# Side-chain swaps in an antibody Fv directed at a Bacillota antibiotic biosynthesis monooxygenase

Target, antibiotic biosynthesis monooxygenase: MSNNRENVILYIRFKIKSGKKEEFRELLSANMRAMEHEPAFVSAVLSDDIDNSNEVTLFEIWKGTKESWLKEELPKPYRKRYENKLVDLIDERMISYLTPTNEWRTNLTNNKID

Starting Fv: VH: QVQLQESGPGLVKPSETLSLTCTVSGFLKDLEYWHWVRQAPGKGLEWLGVINVNLMLVYNTPFTSRLTISVDTSKNQFSLKLSSVTAADTAVYYCAREYKDILDHWGQGTLVTVSS VL: EIVLTQSPDFQSVTPKEKVTITCRASQSVDSDLHWYQQKPDQSPKLLIKHASELVSGIPSRFSGSGSGTDFTLTINSLEAEDAATYYCQQSYGWPFTFGQGTKLEIK

The two are predicted to dock like this:
Amino acid sequence: MSNNRENVILYIRFKIKSGKKEEFRELLSANMRAMEHEPAFVSAVLSDDIDNSNEVTLFEIWKGTKESWLKEELPKPYRKRYENKLVDLIDERMISYLTPTNEWRTNLTNNKID
Amino acid sequence: QVQLQESGPGLVKPSETLSLTCTVSGFLKDLEYWHWVRQAPGKGLEWLGVINVNLMLVYNTPFTSRLTISVDTSKNQFSLKLSSVTAADTAVYYCAREYKDILDHWGQGTLVTVSS
Amino acid sequence: EIVLTQSPDFQSVTPKEKVTITCRASQSVDSDLHWYQQKPDQSPKLLIKHASELVSGIPSRFSGSGSGTDFTLTINSLEAEDAATYYCQQSYGWPFTFGQGTKLEIK
């Protein structure tokens, strides 16, 4: 097997408990600082939901597959501590595992694109 | 009060698949984790694996090739299948709930005997 | 994998005496160490959570202490009903692991 270029996307939506948003952001930032040093980590974008002020999304890109992420990344101790604390801060979490199919990017080095 | 109950055949032949179901008295919620643990006669507790409804499976390393844990949220059940069993898989099998990193509720356990 | 090693494996004890059981972790588990009691033909029963928090309904003769790698379960003034096997268990990380167990018998 010579294909080593698979990526998996985790798309996560959180519904945050009333009054807990600042504490949630602190917890999440600590988790992100630990996670960003992992060799398989590619990128993440944290976003507020414009129409639902108690909702936040996280879009993470990792090298590998859903199976490798679950086997290798999820069991790490820093994630367990994060999971244990989330229960006091959120009402609900939804997670989707996605395969990237296409990517479009603005090219800053060339050309006006209209 | 959450209650868990294991069910399934108590006798399984070698090389076949052991299959158990844990029924939960309530909804299987996110951020609650659903575990399988076993105990061979006269031996200690051995953690098998965990499932969460939105995430995830973690299996104990020796079992990764033989173990499947699954969830059915419509029935409030989670299940264990262990393939290619031998006499070494004879044990009491427990299901348990984890909440805030604590295994706070356990089923009564069910003995599964692997015998010809 | 975090290995938990209990001492002793077995102890025969006179009622009313103090019993101490230790659990050593192969790496720091902070305070994510829990103690269970198991009697024959029963599921494990949680006694102490997070190293030192006594679970509601558990007699006050049970106490726990420690953090990091070294943990202790203490039973002050042992009762006959405390004859059982005791396990430590860590939840610091996946996989969860258990100590090998300490069996207490009454003389």

The site spans helices, loops and a strand of the target. Binder residues carry the prefix H: (heavy chain) or L: (light chain), and target residues have none. Numbering is sequential along each chain and follows no antibody scheme.

At the start, CDR-H1 lies against Leu86, Val87, Ile90 and Arg93, while CDR-H2 meets Leu74, Pro75 and the strand at Arg93 and Ile95. CDR-H3 forms salt bridges with Lys80 and Asp88, and CDR-L3 rests on Pro75, Pro77, Lys80 and Arg81. All structures and binding outcomes here are computed, and none is measured. Each round modifies the best design so far, called the baseline, and is compared with it.

Round 1. Swapping H:leucine 55 to lysine and L:aspartate 30 to tyrosine leaves predicted binding about unchanged. H:Leu55 packs against Ile95, whereas the lysine only brushes Lys66, Leu70 and Tyr97. Neither residue at L:30 holds a steady contact. The lost packing appears dispensable, and the starting design remains the baseline.

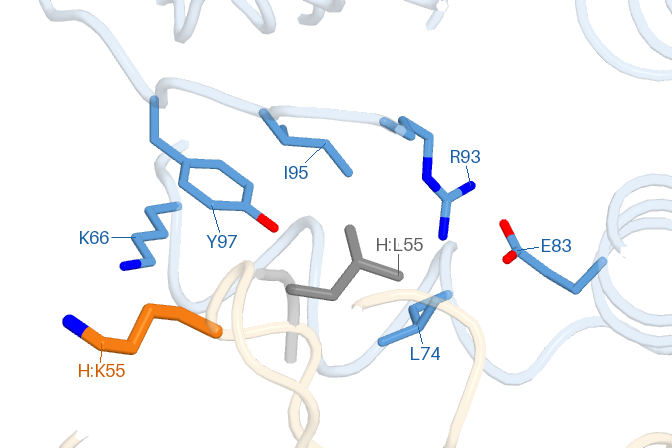
H:leucine 55 (gray) to lysine (orange), with target residues including Lys66, Ile95 and Tyr97 in blue. Here and below, any dashes link polar atoms that lie close in one sampled model; some don't hold up in repeat predictions, and the text doesn't count them.

Round 2. With H:leucine 31 to glutamate and L:tyrosine 92 to leucine, the design ranks far lower. In the baseline, H:Leu31 sits against Leu86, Val87 and Ile90, and L:Tyr92 against Pro77 and Arg81. The variant cannot be placed reliably, so its contacts are unknown. A carboxylate plausibly suits the aliphatic patch poorly, but either swap could be responsible.

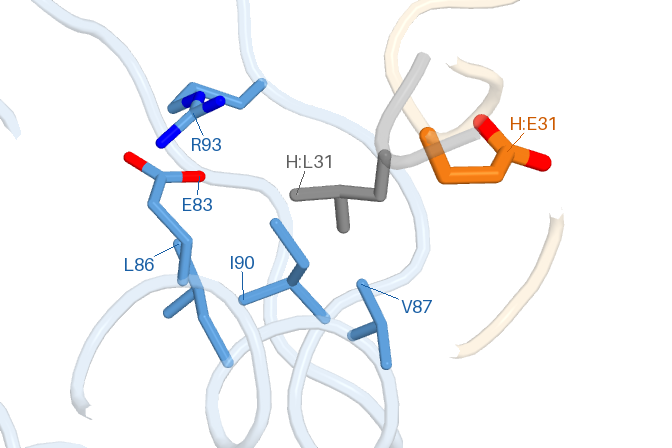
H:leucine 31 to glutamate, with target Leu86, Val87 and Ile90.

Round 3. Changing H:aspartate 30 to asparagine and H:methionine 56 to leucine is expected to enhance affinity greatly. H:Asn30 trades a salt bridge with Arg93 for a hydrogen bond to its backbone and packing against Glu92. H:Leu56 retains the methionine's contact with Leu74 and adds Trp69 and Ile95, suggesting that a branched side chain fits this hydrophobic cluster better. Nearby, H:Leu31 loses Leu86. The two contributions cannot be separated, and both swaps enter the baseline.

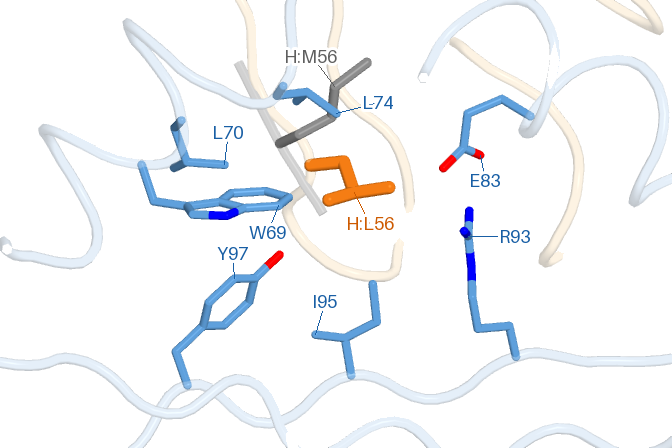
H:methionine 56 to leucine, with target Trp69, Leu74 and Ile95.

Round 4. The swaps are H:leucine 57 to histidine and L:phenylalanine 96 to tyrosine, and predicted binding is improved. H:His57 rests on Leu70, which the leucine only grazes. L:Tyr96 still packs against Lys80 and, now bearing a hydroxyl, hydrogen-bonds to it. Lys80 also gains a bond to the L:Ser91 backbone but loses its salt bridge with H:Glu98, and H:Asp101 stops packing on Asn84. The new contacts seem to outweigh the losses, and both swaps are kept.

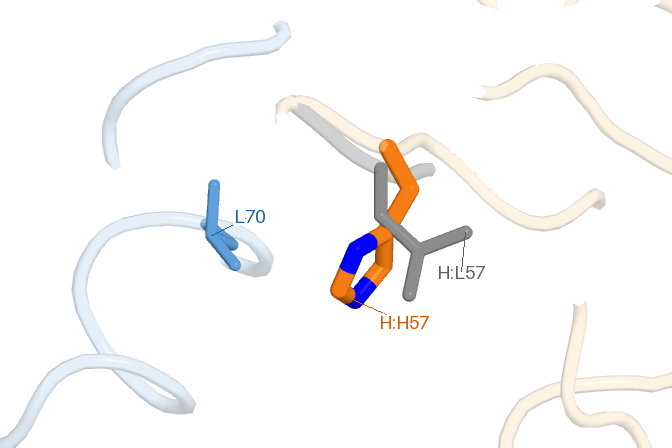
H:leucine 57 to histidine, with target Leu70.

Round 5. A variant with L:tryptophan 94 to phenylalanine and L:proline 95 to leucine ranks about level with the baseline. L:Phe94 retains Pro75 and Lys80 and adds Leu74 and Glu83, while L:Leu95 reaches Pro75, where the proline has no lasting contact. The H:Glu98 salt bridge returns, L:Tyr92 regains Pro77, and the L:Ser91 bond disappears. The extra packing brings no evident benefit, so neither swap is kept.

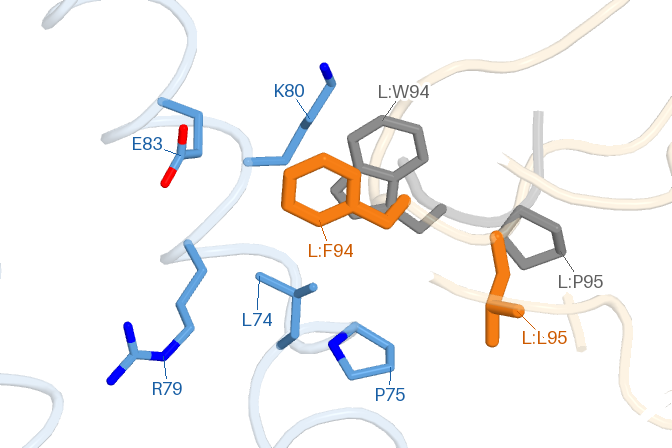
L:tryptophan 94 to phenylalanine and L:proline 95 to leucine, with target Leu74, Pro75, Lys80 and Glu83.

Round 6. After H:leucine 31 to isoleucine and H:leucine 56 to phenylalanine, predicted binding is sharply reduced. H:Ile31 keeps Val87 and Ile90 but loses Asp91. H:Phe56 adds Arg93 and Tyr97 to the leucine's partners, yet H:Asn54 loses its packing on Met94 and its hydrogen bond to the Ile95 backbone. The larger ring may crowd that neighbor away from the strand, although the isoleucine could also be the cause.

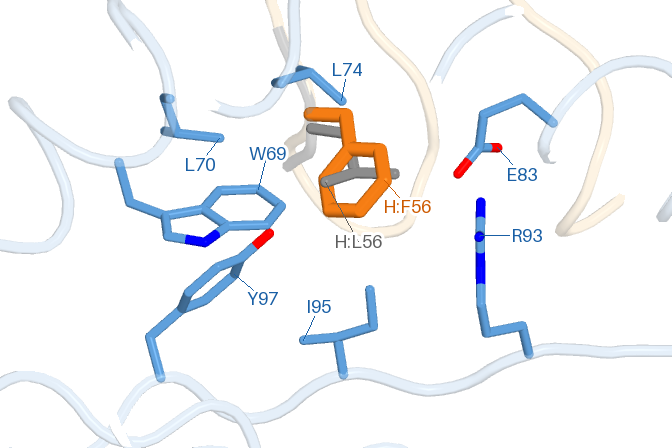
H:leucine 56 to phenylalanine, with target Trp69, Leu74, Arg93, Ile95 and Tyr97.

Round 7. Pairing H:histidine 57 to leucine with L:tyrosine 92 to aspartate gives a design that ranks far worse. The restored leucine again only skims Leu70. L:Tyr92 packs against Arg81 and bonds to it through its own backbone, whereas the aspartate scarcely reaches Lys80 or Arg81. A complementary charge may be a poor substitute for the ring's reach, though the loss at H:57 may contribute too.

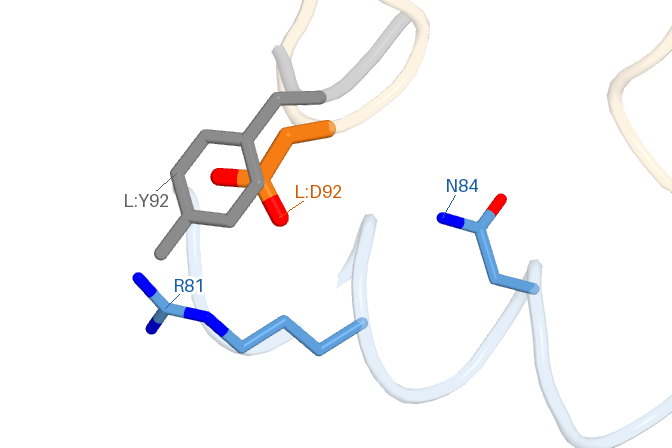
L:tyrosine 92 to aspartate, with target Arg81 and Asn84.

Round 8. Swapping H:asparagine 30 to aspartate and L:tryptophan 94 to phenylalanine is expected to reduce affinity substantially. H:Asp30 recovers the Arg93 salt bridge at the expense of the backbone bond and the Glu92 contact. L:Phe94 keeps Pro75 and Lys80, and Lys80 gains salt bridges with H:Glu98 and H:Asp101. Because the phenylalanine is tolerated alongside another swap in round 5, H:Asp30 is the likelier cause.

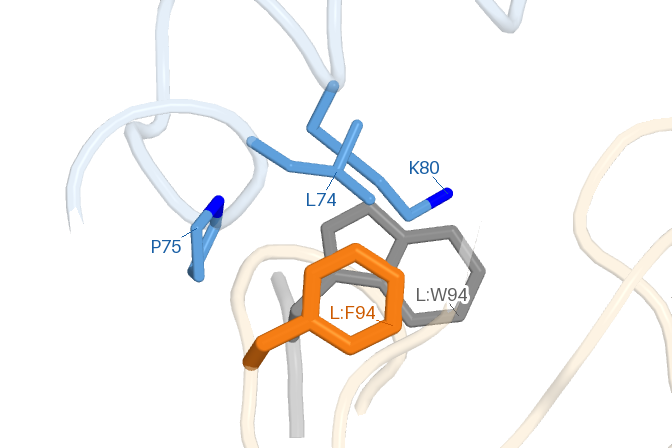
L:tryptophan 94 to phenylalanine, with target Leu74, Pro75 and Lys80.

Round 9. With H:asparagine 54 to aspartate and L:tyrosine 92 to glutamine, the variant ranks much lower. H:Asn54 hydrogen-bonds to the backbones of Arg93 and Ile95 and packs against Met94 and Ile95, but the aspartate engages only Tyr97. An amide both donates and accepts hydrogen bonds while a carboxylate only accepts, which may explain the lost hold on the strand. L:Gln92 also gives up Arg81 and merely brushes Lys80.

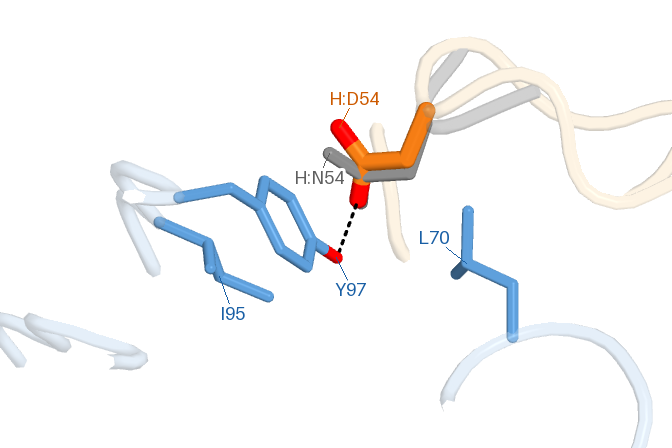
H:asparagine 54 to aspartate, with the old binder overlaid on the new pose beside target Leu70, Ile95 and Tyr97.

Round 10. This round combines H:asparagine 54 to glutamate with H:leucine 56 to histidine, and predicted binding is greatly reduced. H:Glu54 forms a salt bridge with Arg93 but lacks the bonds to the strand backbone. H:His56 keeps Leu74 and Ile95 and bonds to Tyr97, but loses Trp69. Packing also lapses between H:Asn30 and Glu92, H:His57 and Leu70, and H:Val58 and Leu74. The new polar contacts apparently cannot make up for the looser fit.

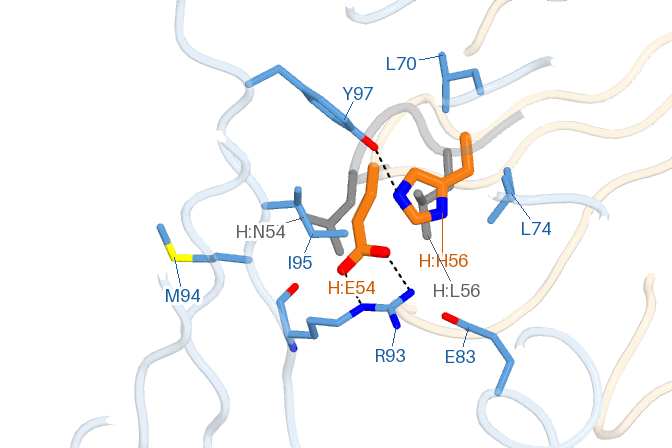
H:leucine 56 to histidine and H:asparagine 54 to glutamate, with target Leu74, Arg93, Ile95 and Tyr97.

Round 11. The design carrying H:asparagine 30 to glycine and H:leucine 56 to valine ranks far worse. Lacking a side chain, H:Gly30 hardly meets Arg93. H:Val56 touches Leu70 in place of Trp69, Leu74 and Ile95, probably because it is too short to span them. H:His57 loses Leu70, H:Asn54 loses Met94, and L:Ser91 loses Lys80. The round 4 design remains the baseline.

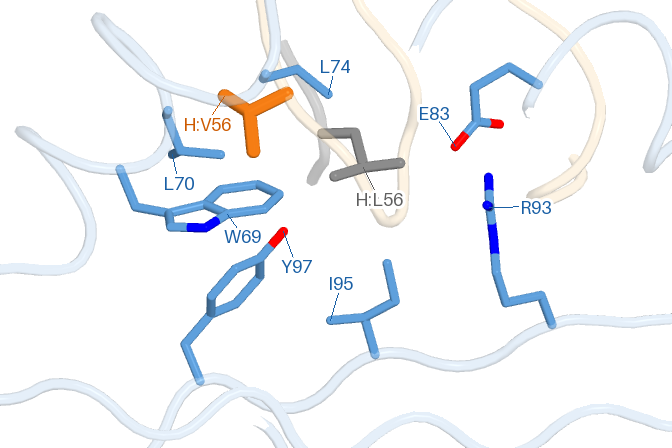
H:leucine 56 to valine, with target Trp69, Leu70, Leu74 and Ile95.

Round 12. With H:tyrosine 33 to tryptophan and H:leucine 55 to aspartate, the design ranks higher. H:Trp33 forfeits the tyrosine's hydrogen bond to Glu83 and only grazes Glu83 and Arg93. H:Asp55 turns the leucine's marginal contact with Lys66 into a salt bridge. That charge pair is the more visible explanation, although neither swap is tested alone. Both join the baseline.

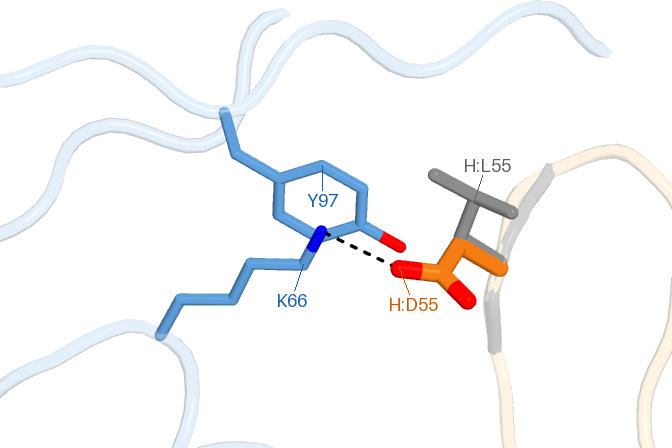
H:leucine 55 to aspartate, with target Lys66 and Tyr97.

Round 13. Changing L:tyrosine 92 to threonine and L:tryptophan 94 to glutamate is expected to reduce affinity greatly. The baseline rings cover Arg81 and Leu74, Lys80 and Glu83, respectively. L:Thr92 holds no stable contact, and L:Glu94 only brushes Ala30 and Arg33 as the Fv shifts on the target. H:Leu31 loses Val87, and L:Ser91 loses Lys80. Together, the two rings appear to help position the whole binder.

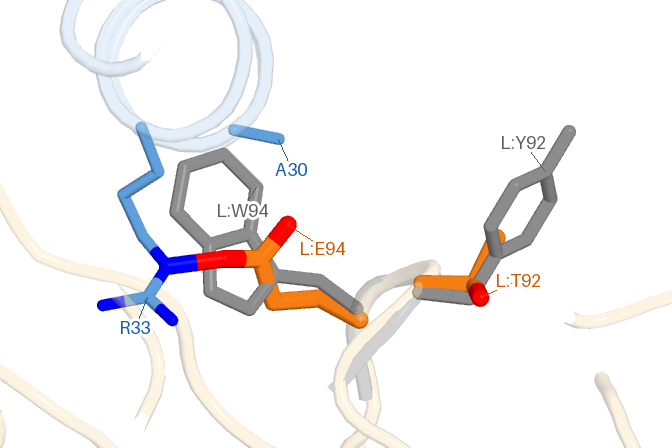
L:tryptophan 94 to glutamate and L:tyrosine 92 to threonine, with the old binder overlaid on the new pose beside target Ala30 and Arg33.

Round 14. After H:asparagine 54 to serine and L:glycine 93 to methionine, predicted binding is essentially unchanged. H:Ser54 retains packing on Ile95 and its own backbone bond to Tyr97, but loses Met94 and the bonds to the strand backbone. L:Met93 packs against Pro77, whereas the glycine only skims Lys80 and Arg81. Either a small neutral residue suffices at H:54 or the methionine offsets a loss. The baseline stands.

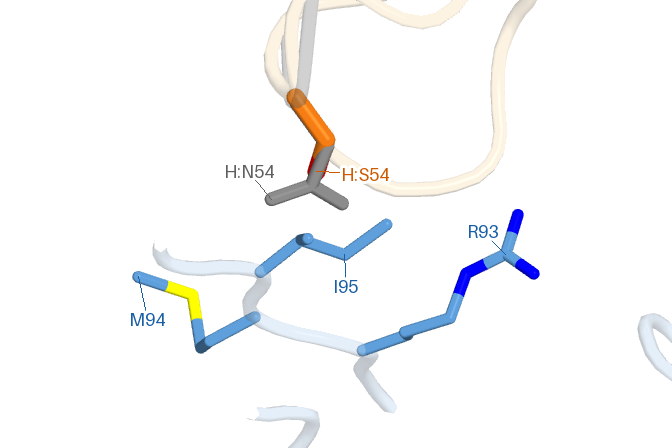
H:asparagine 54 to serine, with target Arg93, Met94 and Ile95.

Round 15. A variant with H:leucine 31 to isoleucine and L:tyrosine 96 to arginine ranks far lower. H:Ile31 exchanges Asp91 for Arg93. As in round 6, H:Asn54 loses Met94 and its bond to the Ile95 backbone, which hints that the isoleucine disturbs it in both cases. L:Arg96 loses the tyrosine's hold on Lys80, perhaps through charge repulsion, and H:Val58 leaves Pro75. New contacts, including a salt bridge from L:Asp32 to Lys80, do not appear to compensate.

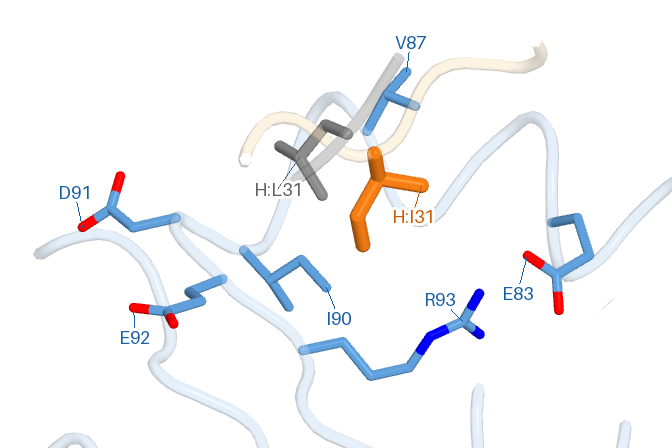
H:leucine 31 to isoleucine, with target Val87, Ile90, Asp91 and Arg93.

The best design overall comes from round 12 and ranks far better than the start. It carries H:Asn30, H:Trp33, H:Asp55, H:Leu56, H:His57 and L:Tyr96, and its interface is predicted with confidence.

Final Fv: VH: QVQLQESGPGLVKPSETLSLTCTVSGFLKNLEWWHWVRQAPGKGLEWLGVINVNDLHVYNTPFTSRLTISVDTSKNQFSLKLSSVTAADTAVYYCAREYKDILDHWGQGTLVTVSS VL: EIVLTQSPDFQSVTPKEKVTITCRASQSVDSDLHWYQQKPDQSPKLLIKHASELVSGIPSRFSGSGSGTDFTLTINSLEAEDAATYYCQQSYGWPYTFGQGTKLEIK

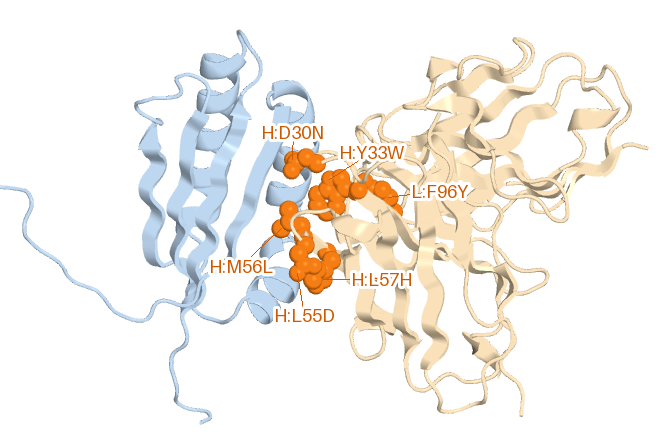
The final complex, with the target in pale blue, the binder in pale orange and side chains that differ from the start as orange spheres.

Because every swap is made in a pair, preferences at single positions are inferences. Along the target strand, the predictions favor neutral polar side chains, with H:Asn30 and H:Asn54 bonding to the backbone and serine possibly tolerated at H:54. They favor leucine at H:31 against Val87 and Ile90, and at H:56 against Trp69, Leu74 and Ile95. Beside these, they favor aspartate at H:55 facing Lys66 and histidine at H:57 on Leu70. Around Lys80 and Arg81, they favor aromatic rings at L:92, L:94 and L:96, the last with a hydroxyl. H:Val58 on Leu74 and Pro75 and the H:Lys100 salt bridge with Asp88 complete the interface, though neither position is varied.

The predictions disfavor designs with acids at H:30, H:31 or H:54, isoleucine at H:31, a larger, smaller or polar replacement for H:Leu56, or nonaromatic replacements for the CDR-L3 rings. Added salt bridges often accompany much weaker predicted binding, and appear worthwhile only where backbone hydrogen bonds and hydrophobic fit are preserved.